A lone tryptophan sits near one end of a valine-rich helix in the target, enoyl-(acyl carrier protein) reductase from Halorubrum. It marks the edge of the site covered by a helical, 93-residue minibinder. All structures and binding outcomes here come from computed models of the complex, not from measurements.

Target sequence: MIERGGGAIVNTSSVAGVSANGSAHYAASKHGVIGLTRRATVDYADDGIRFNAVCPGVIDTPMVQQAGEDNTEEMDRITAGIPAGRLGDPREIADTVVWLCSENASYVMGQPIIVDGGLLAQ

Starting binder sequence: SRAALIERMMAEIIRRGRELGLSQSELMEVDALMDVTKAAKESLKRRPEVKQETLVTTFTNQFVLLLRRFGVSPENTAELEKMFIKQAEAALQ

Modelled complex:
Amino acid sequence: MIERGGGAIVNTSSVAGVSANGSAHYAASKHGVIGLTRRATVDYADDGIRFNAVCPGVIDTPMVQQAGEDNTEEMDRITAGIPAGRLGDPREIADTVVWLCSENASYVMGQPIIVDGGLLAQ
Amino acid sequence: SRAALIERMMAEIIRRGRELGLSQSELMEVDALMDVTKAAKESLKRRPEVKQETLVTTFTNQFVLLLRRFGVSPENTAELEKMFIKQAEAALQ
Repeated sequence: MIERGGGAIVNTSSVAGVSANGSAHYAASKHGVIGLTRRATVDYADDGIRFNAVCPGVIDTPMVQQAGEDNTEEMDRITAGIPAGRLGDPREIADTVVWLCSENASYVMGQPIIVDGGLLAQ
Repeated sequence: SRAALIERMMAEIIRRGRELGLSQSELMEVDALMDVTKAAKESLKRRPEVKQETLVTTFTNQFVLLLRRFGVSPENTAELEKMFIKQAEAALQ
């Protein structure tokens, strides 16, 4: 699994992996992803493999869009709670993942990288 | 078209997940991962030093980790993993 053409792996966590957001089960599992990421970083550093986790906030997907059409007041409230004033685009998460896989992130190891429009900075 | 094919592959993964009893919130996580995977094509163009297979591997590992957390059996995880790899390879090409 590890040796498939690169020295960088990015796991997916969530803002719930570094905060009390989400249900208990969801938050616990997302926190677990960060622990796994840190363990793997130490275990595979000698092999030249970097592990990080991306921690998205609320991302604008077709399923989220459909849920928002079903409850526009709740979606407006969620959006108002984000300092950027909008949901994230899937490309904004993809850009971070690709960057983490690149040589430009060579010293970024074992980190929960939060991409949330400022949500958790409050 | 290729875009339509990718959309059908993604929809099939969602349909199969629903058949296996994944909750709506679990299906939303899968949907988001596939959307991010598809979106990575444009990001990859801007970083040609990053290999396509690196991204396929990283997103596939993310998908497998989700399924394990959801309690999907090893057999069903292997089935869904194959489906995910095909859609990711098509999306990132």

## Step 1: Glu49→Asp + Arg69→Lys

Binder loop residue Glu49 grazes target Ser102, while Arg69 in helix 3 hydrogen-bonds to target Ser29, near Lys30. Carrying Glu49→Asp + Arg69→Lys, the binder is predicted to bind about as before, so the starting design stays. Asp49 bonds to the backbone of target Glu103 but approaches its negative charge, and Lys69, still positive, only brushes Ser29.

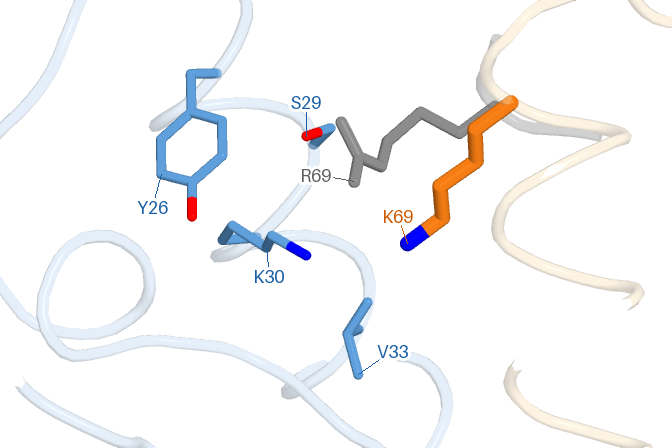
Arg69→Lys beside target Ser29 and Lys30, with the old side chain gray, the new one orange and target residues blue. In every panel, a dashed line is a polar contact in that particular model; the text follows the consensus of the predictions, so the two can differ.

## Step 2: Ala39→Trp + Arg46→Trp

In binder helix 2, Ala39 rests against target Pro90 and Arg91, and Arg46 forms a salt bridge with target Asp95. The sequence containing both tryptophans is predicted to bind far more loosely and is dropped. Trp39 gains no new partners, and Trp46 makes no lasting contact. The lost salt bridge may explain part of the decline.

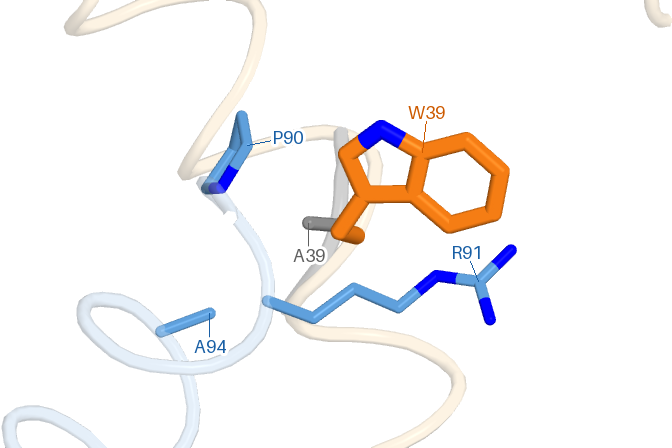
Ala39→Trp with target Pro90, Arg91 and Ala94.

## Step 3: Ala39→Trp

Binder Ala39, against target Pro90 and Arg91, now changes alone. The Ala39→Trp variant is expected to bind worse and is set aside. Trp39 keeps the same partners, and binder Glu42 even gains a salt bridge to Arg91. The contacts do not explain the loss, though the large ring may fit poorly here.

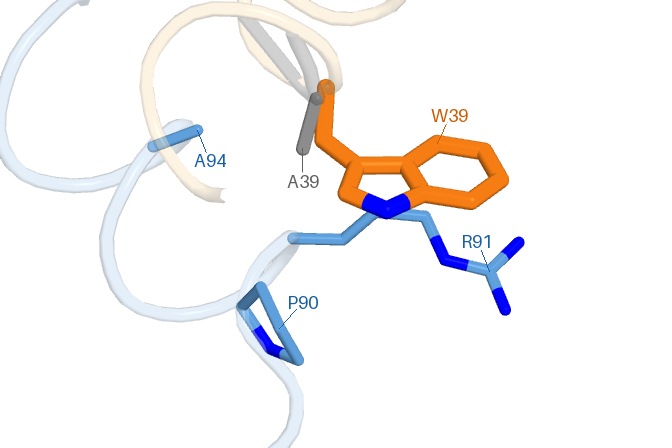
Ala39→Trp beside target Pro90, Arg91 and Ala94.

## Step 4: Arg69→Gln

Binder Arg69 bonds to target Ser29 but lies near the similarly charged Lys30. According to the prediction, the Arg69→Gln variant binds better, and it becomes the best design so far. Gln69 hydrogen-bonds to the Ser29 backbone. Its neutral amide likely preserves a polar contact while relieving repulsion.

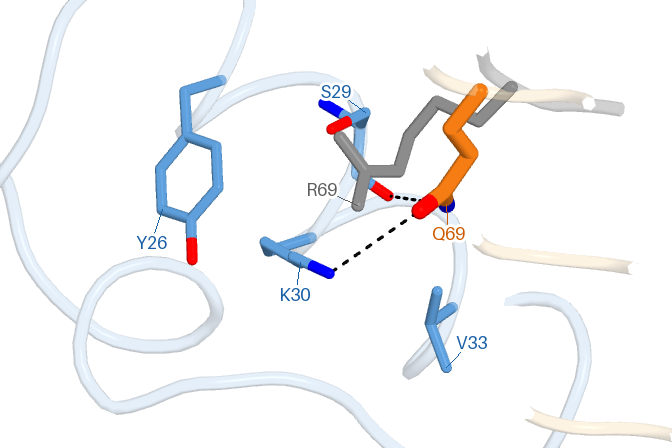
Arg69→Gln with target Tyr26, Ser29, Lys30 and Val33.

## Step 5: Arg18→His

Arg18, in binder helix 1, has no stable contact with the target. When the binder is modified through Arg18→His, its predicted affinity holds steady, and the substitution is not kept. His18 also stays clear of the target, which probably explains the indifference.

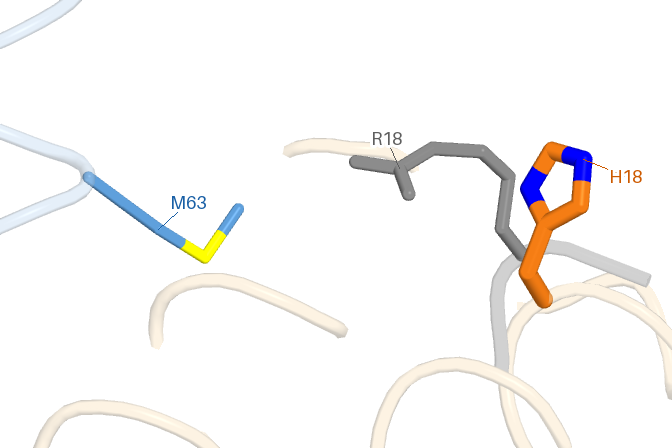
Arg18→His with target Met63.

## Step 6: Arg47→Glu + Phe59→Asp

Binder loop residue Arg47 lies against target Val98 and Trp99, and Phe59 in helix 3 meets target Val97. Introduced together, these substitutions are a large setback for predicted binding and are discarded. The binder can no longer be placed reliably. Carboxylates plausibly suit this nonpolar surface poorly, but neither can be blamed alone.

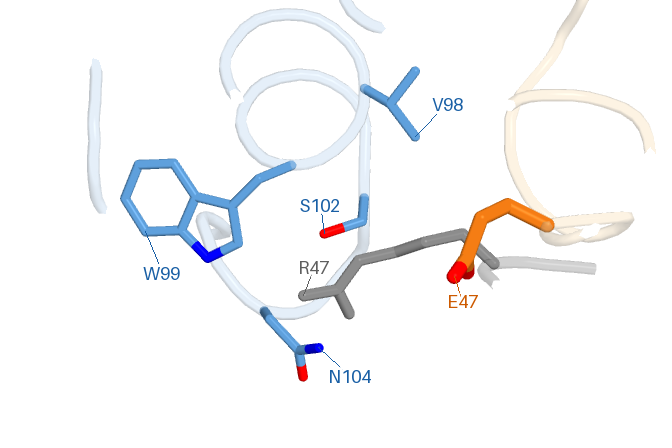
Arg47→Glu with target Val98, Trp99, Ser102 and Asn104.

## Step 7: Gln24→Arg

Gln24, in binder helix 2, only skims target Met63. With Gln24→Arg, the binder is predicted to bind much as before, so glutamine stays. Arg24 makes glancing contact with target Met63, Ala67 and Asp70, apparently too little to matter.

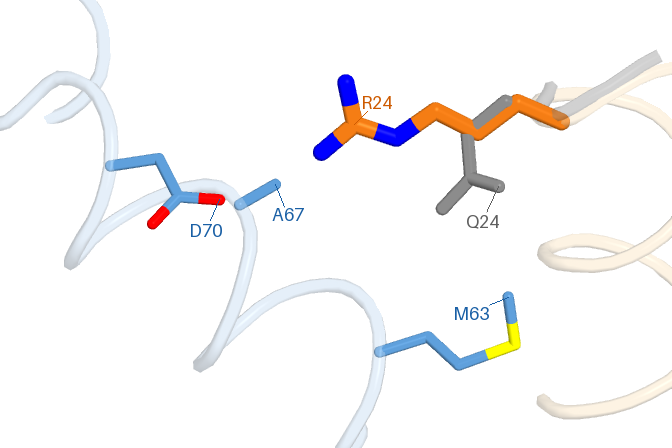
Gln24→Arg with target Met63, Ala67 and Asp70.

## Step 8: Gln69→Asp

Binder Gln69 bonds to the backbone of target Ser29. The sequence containing Gln69→Asp binds about as tightly in the model and is not adopted. Asp69 also bonds to Ser29, while binder Leu65 loses touch with target Val33. Avoiding positive charge here seems to matter more than supplying negative charge.

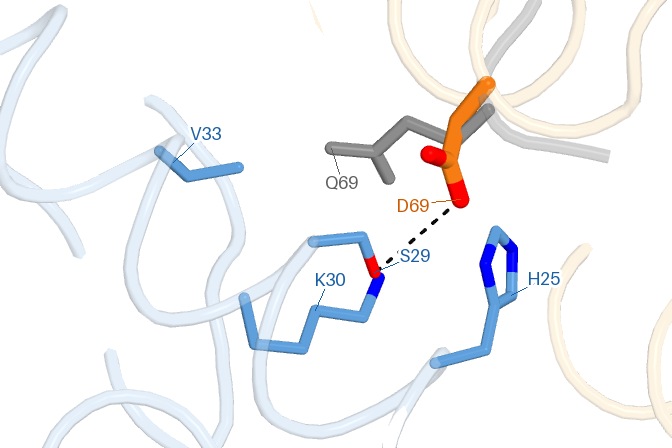
Gln69→Asp with target His25, Ser29, Lys30 and Val33.

## Step 9: Gln62→Arg + Gln69→Lys

In binder helix 3, Gln62 hydrogen-bonds to target Thr12 and the Val10 backbone, and Gln69 to the Ser29 backbone. The double variant is expected to bind far worse and is rejected. Arg62 holds only Thr12, and Lys69 has no steady partner. Binder Glu29 also loses target Tyr26 and Lys30, and binder Leu65 loses Val33. Added positive charge near Lys30 may unsettle this whole region.

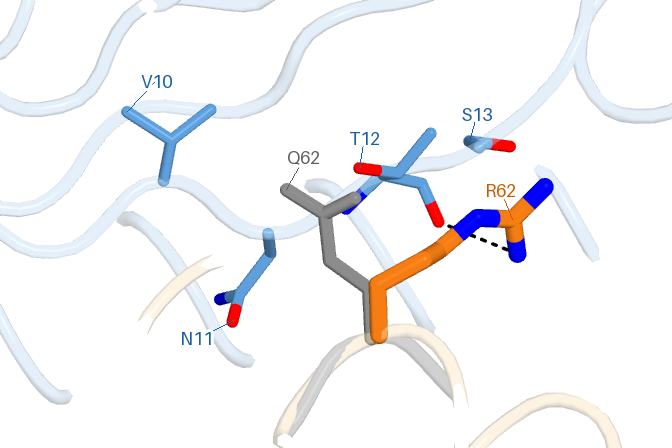
Gln62→Arg with target Val10, Asn11, Thr12 and Ser13.

## Step 10: Ser43→Pro

Ser43, in binder helix 2, hydrogen-bonds to target Asp95 and touches Val98. According to the prediction, the Ser43→Pro variant binds about as well as the best design so far, which stands. Pro43 touches both residues without the hydrogen bond, suggesting that this bond is dispensable.

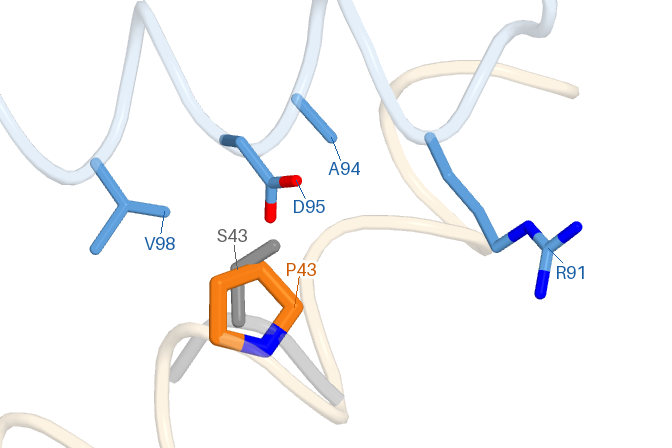
Ser43→Pro with target Arg91, Ala94, Asp95 and Val98.

## Step 11: Gln62→Met

Binder Gln62 lies along a target strand, touching Asn11 and bonding to Thr12 and the Val10 backbone. Through Gln62→Met, predicted affinity rises, and the substitution is carried forward. Met62 nestles against target Val10 and Val97, and binder Thr58 gains contact with target Cys101, although binder Gln69 loses its Ser29 bond. A flexible nonpolar chain probably suits the two valines better than an amide, which is costly to remove from water.

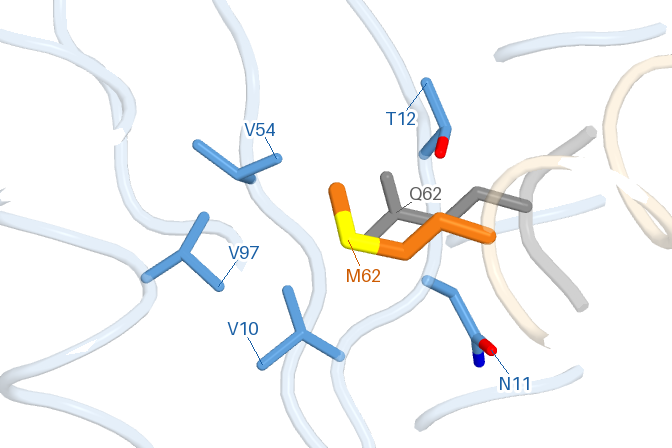
Gln62→Met with target Val10, Asn11, Thr12, Val54 and Val97.

## Step 12: Gln69→Arg

Binder Gln69 now hydrogen-bonds to target Lys30 and the Thr12 backbone, and touches Val33. Introduced into this binder, Gln69→Arg is a setback for predicted binding, so glutamine remains. Arg69 merely grazes target Ser29, and binder Glu29 loses its bond to target Tyr26, although some contacts form elsewhere. The result again suggests that positive charge is unfavorable near Lys30.

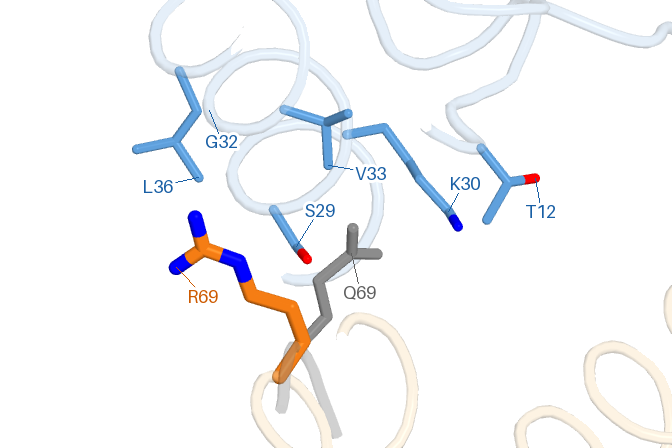
Gln69→Arg with target Thr12, Ser29, Lys30 and Val33.

## Step 13: Ser43→Lys

Binder Ser43 sits against target Asp95 and Val98. Bearing Ser43→Lys, the binder is predicted to bind less readily, and the substitution is dropped. Lys43 additionally reaches target Arg91 and Ala94 but forms no salt bridge with Asp95. Its length, or its charge beside Arg91, may outweigh the extra contact.

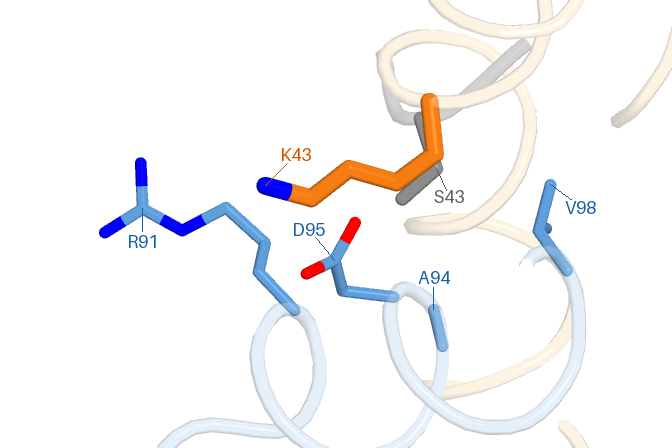
Ser43→Lys with target Arg91, Ala94, Asp95 and Val98.

## Step 14: Val36→Lys + Leu55→Ser

Val36, in binder helix 2, fits against target Pro90, Ile93 and Ala94, while Leu55 in helix 3 meets target Val98. The sequence containing both substitutions is predicted to bind far more loosely and is discarded. No dependable bound arrangement emerges. Burying a charge and removing nonpolar bulk could each contribute.

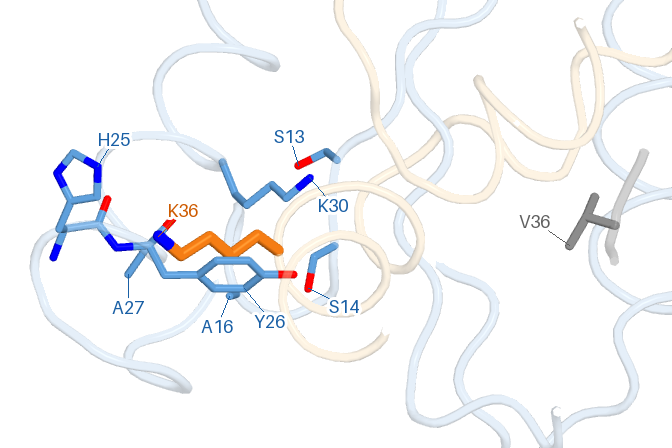
Val36→Lys, with the variant overlaid on the earlier design's pose, beside target Ser13, His25, Tyr26 and Lys30.

## Step 15: Ala40→Ile + Thr58→Val

Ala40, in binder helix 2, lightly touches target Ala94 and Val98, and Thr58 in helix 3 contacts target Val10 and Cys101. This variant is expected to bind far worse and is not retained. The binder shifts, with Ile40 pressing on target Ala94 and Val97 and Val58 scarcely reaching Val10. Binder Ala39 and Leu65 lose target Pro90 and Val33, respectively. The larger isoleucine may act as a wedge, though it is not tested alone.

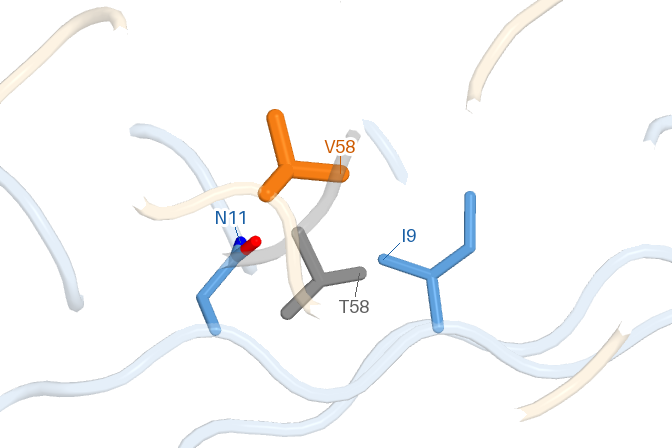
Thr58→Val, with the old binder overlaid on the new pose, beside target Ile9 and Asn11.

## Step 16: Ser43→Ala + Thr58→Val

Binder Ser43 contacts target Asp95 and Val98, and Thr58 contacts target Val10 and Cys101. According to the prediction, this variant binds better than the best design so far and replaces it. Ala43 and Val58 keep those partners, without the hydrogen bond to Asp95, and binder Gln69 adds packing against target Lys30. Shedding hydroxyls without adding bulk may favor burial, but neither substitution can be credited separately.

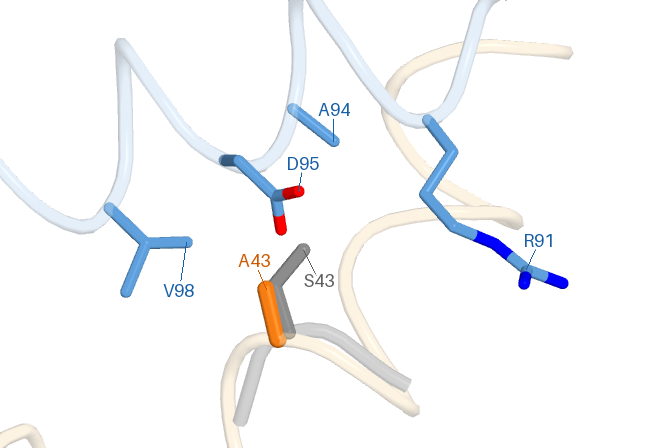
Ser43→Ala with target Arg91, Ala94, Asp95 and Val98.

## Step 17: Arg47→Asp + Leu66→His

Binder Arg47 leans on target Val98 and Trp99, while Leu66 in helix 3 just reaches target Thr12 and Lys30. With the binder modified at both positions, predicted affinity falls sharply, and the pair is rejected. The binder's placement becomes too uncertain to assign contacts. A short carboxylate probably cannot replace arginine against tryptophan, although His66 may also contribute.

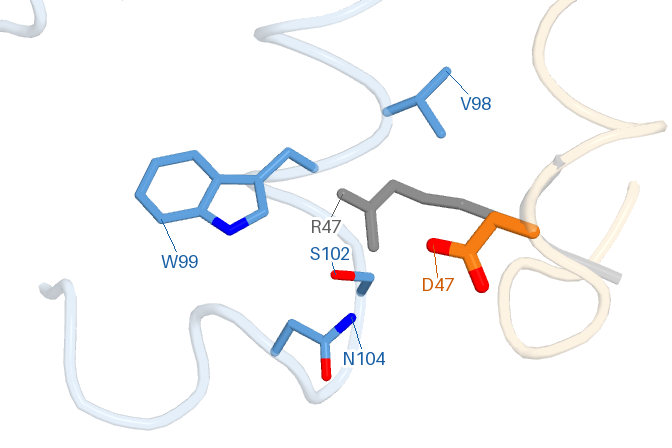
Arg47→Asp with target Val98, Trp99, Ser102 and Asn104.

## What the predictions favor

The overall best design carries Ser43→Ala + Thr58→Val + Gln62→Met + Arg69→Gln. It is predicted to bind far better than the start, with a confidently modelled interface.

Final binder sequence: SRAALIERMMAEIIRRGRELGLSQSELMEVDALMDVTKAAKEALKRRPEVKQETLVTVFTNMFVLLLRQFGVSPENTAELEKMFIKQAEAALQ

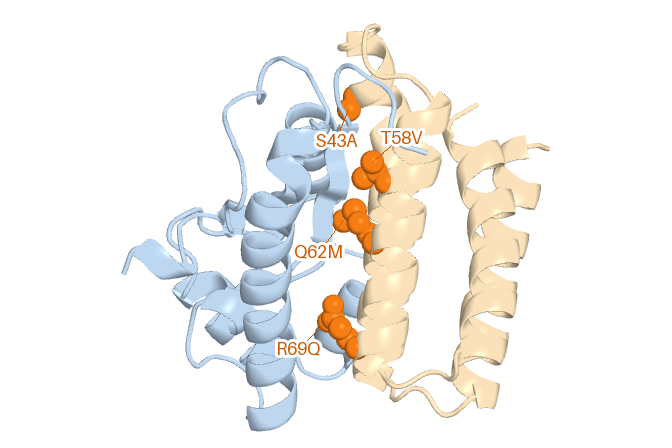
The final complex, with the target pale blue, the binder pale orange and side chains that differ from the start as orange spheres.

The predictions favor a nonpolar core on binder helices 2 and 3. Binder Val36 covers target Pro90, Ile93 and Ala94, while binder Leu55, Val58, Phe59 and Met62 cover target Val10, Val97, Val98 and Cys101. Compact side chains suit binder positions 39, 43 and probably 40, and position 69 does well with neutral, polar glutamine.

Around this core, the best model keeps binder Met28 against target Met63 and Val64, binder Arg47 against target Trp99, and salt bridges from binder Glu29 and Arg46 to target Lys30 and Asp95, respectively. The predictions disfavor positive charge at binder position 69 and large side chains at 39 and 43. On the evidence of paired substitutions only, they also argue against acidic residues at 47, loss of the Arg46 salt bridge, and charged or small polar side chains in place of the core's large nonpolar ones.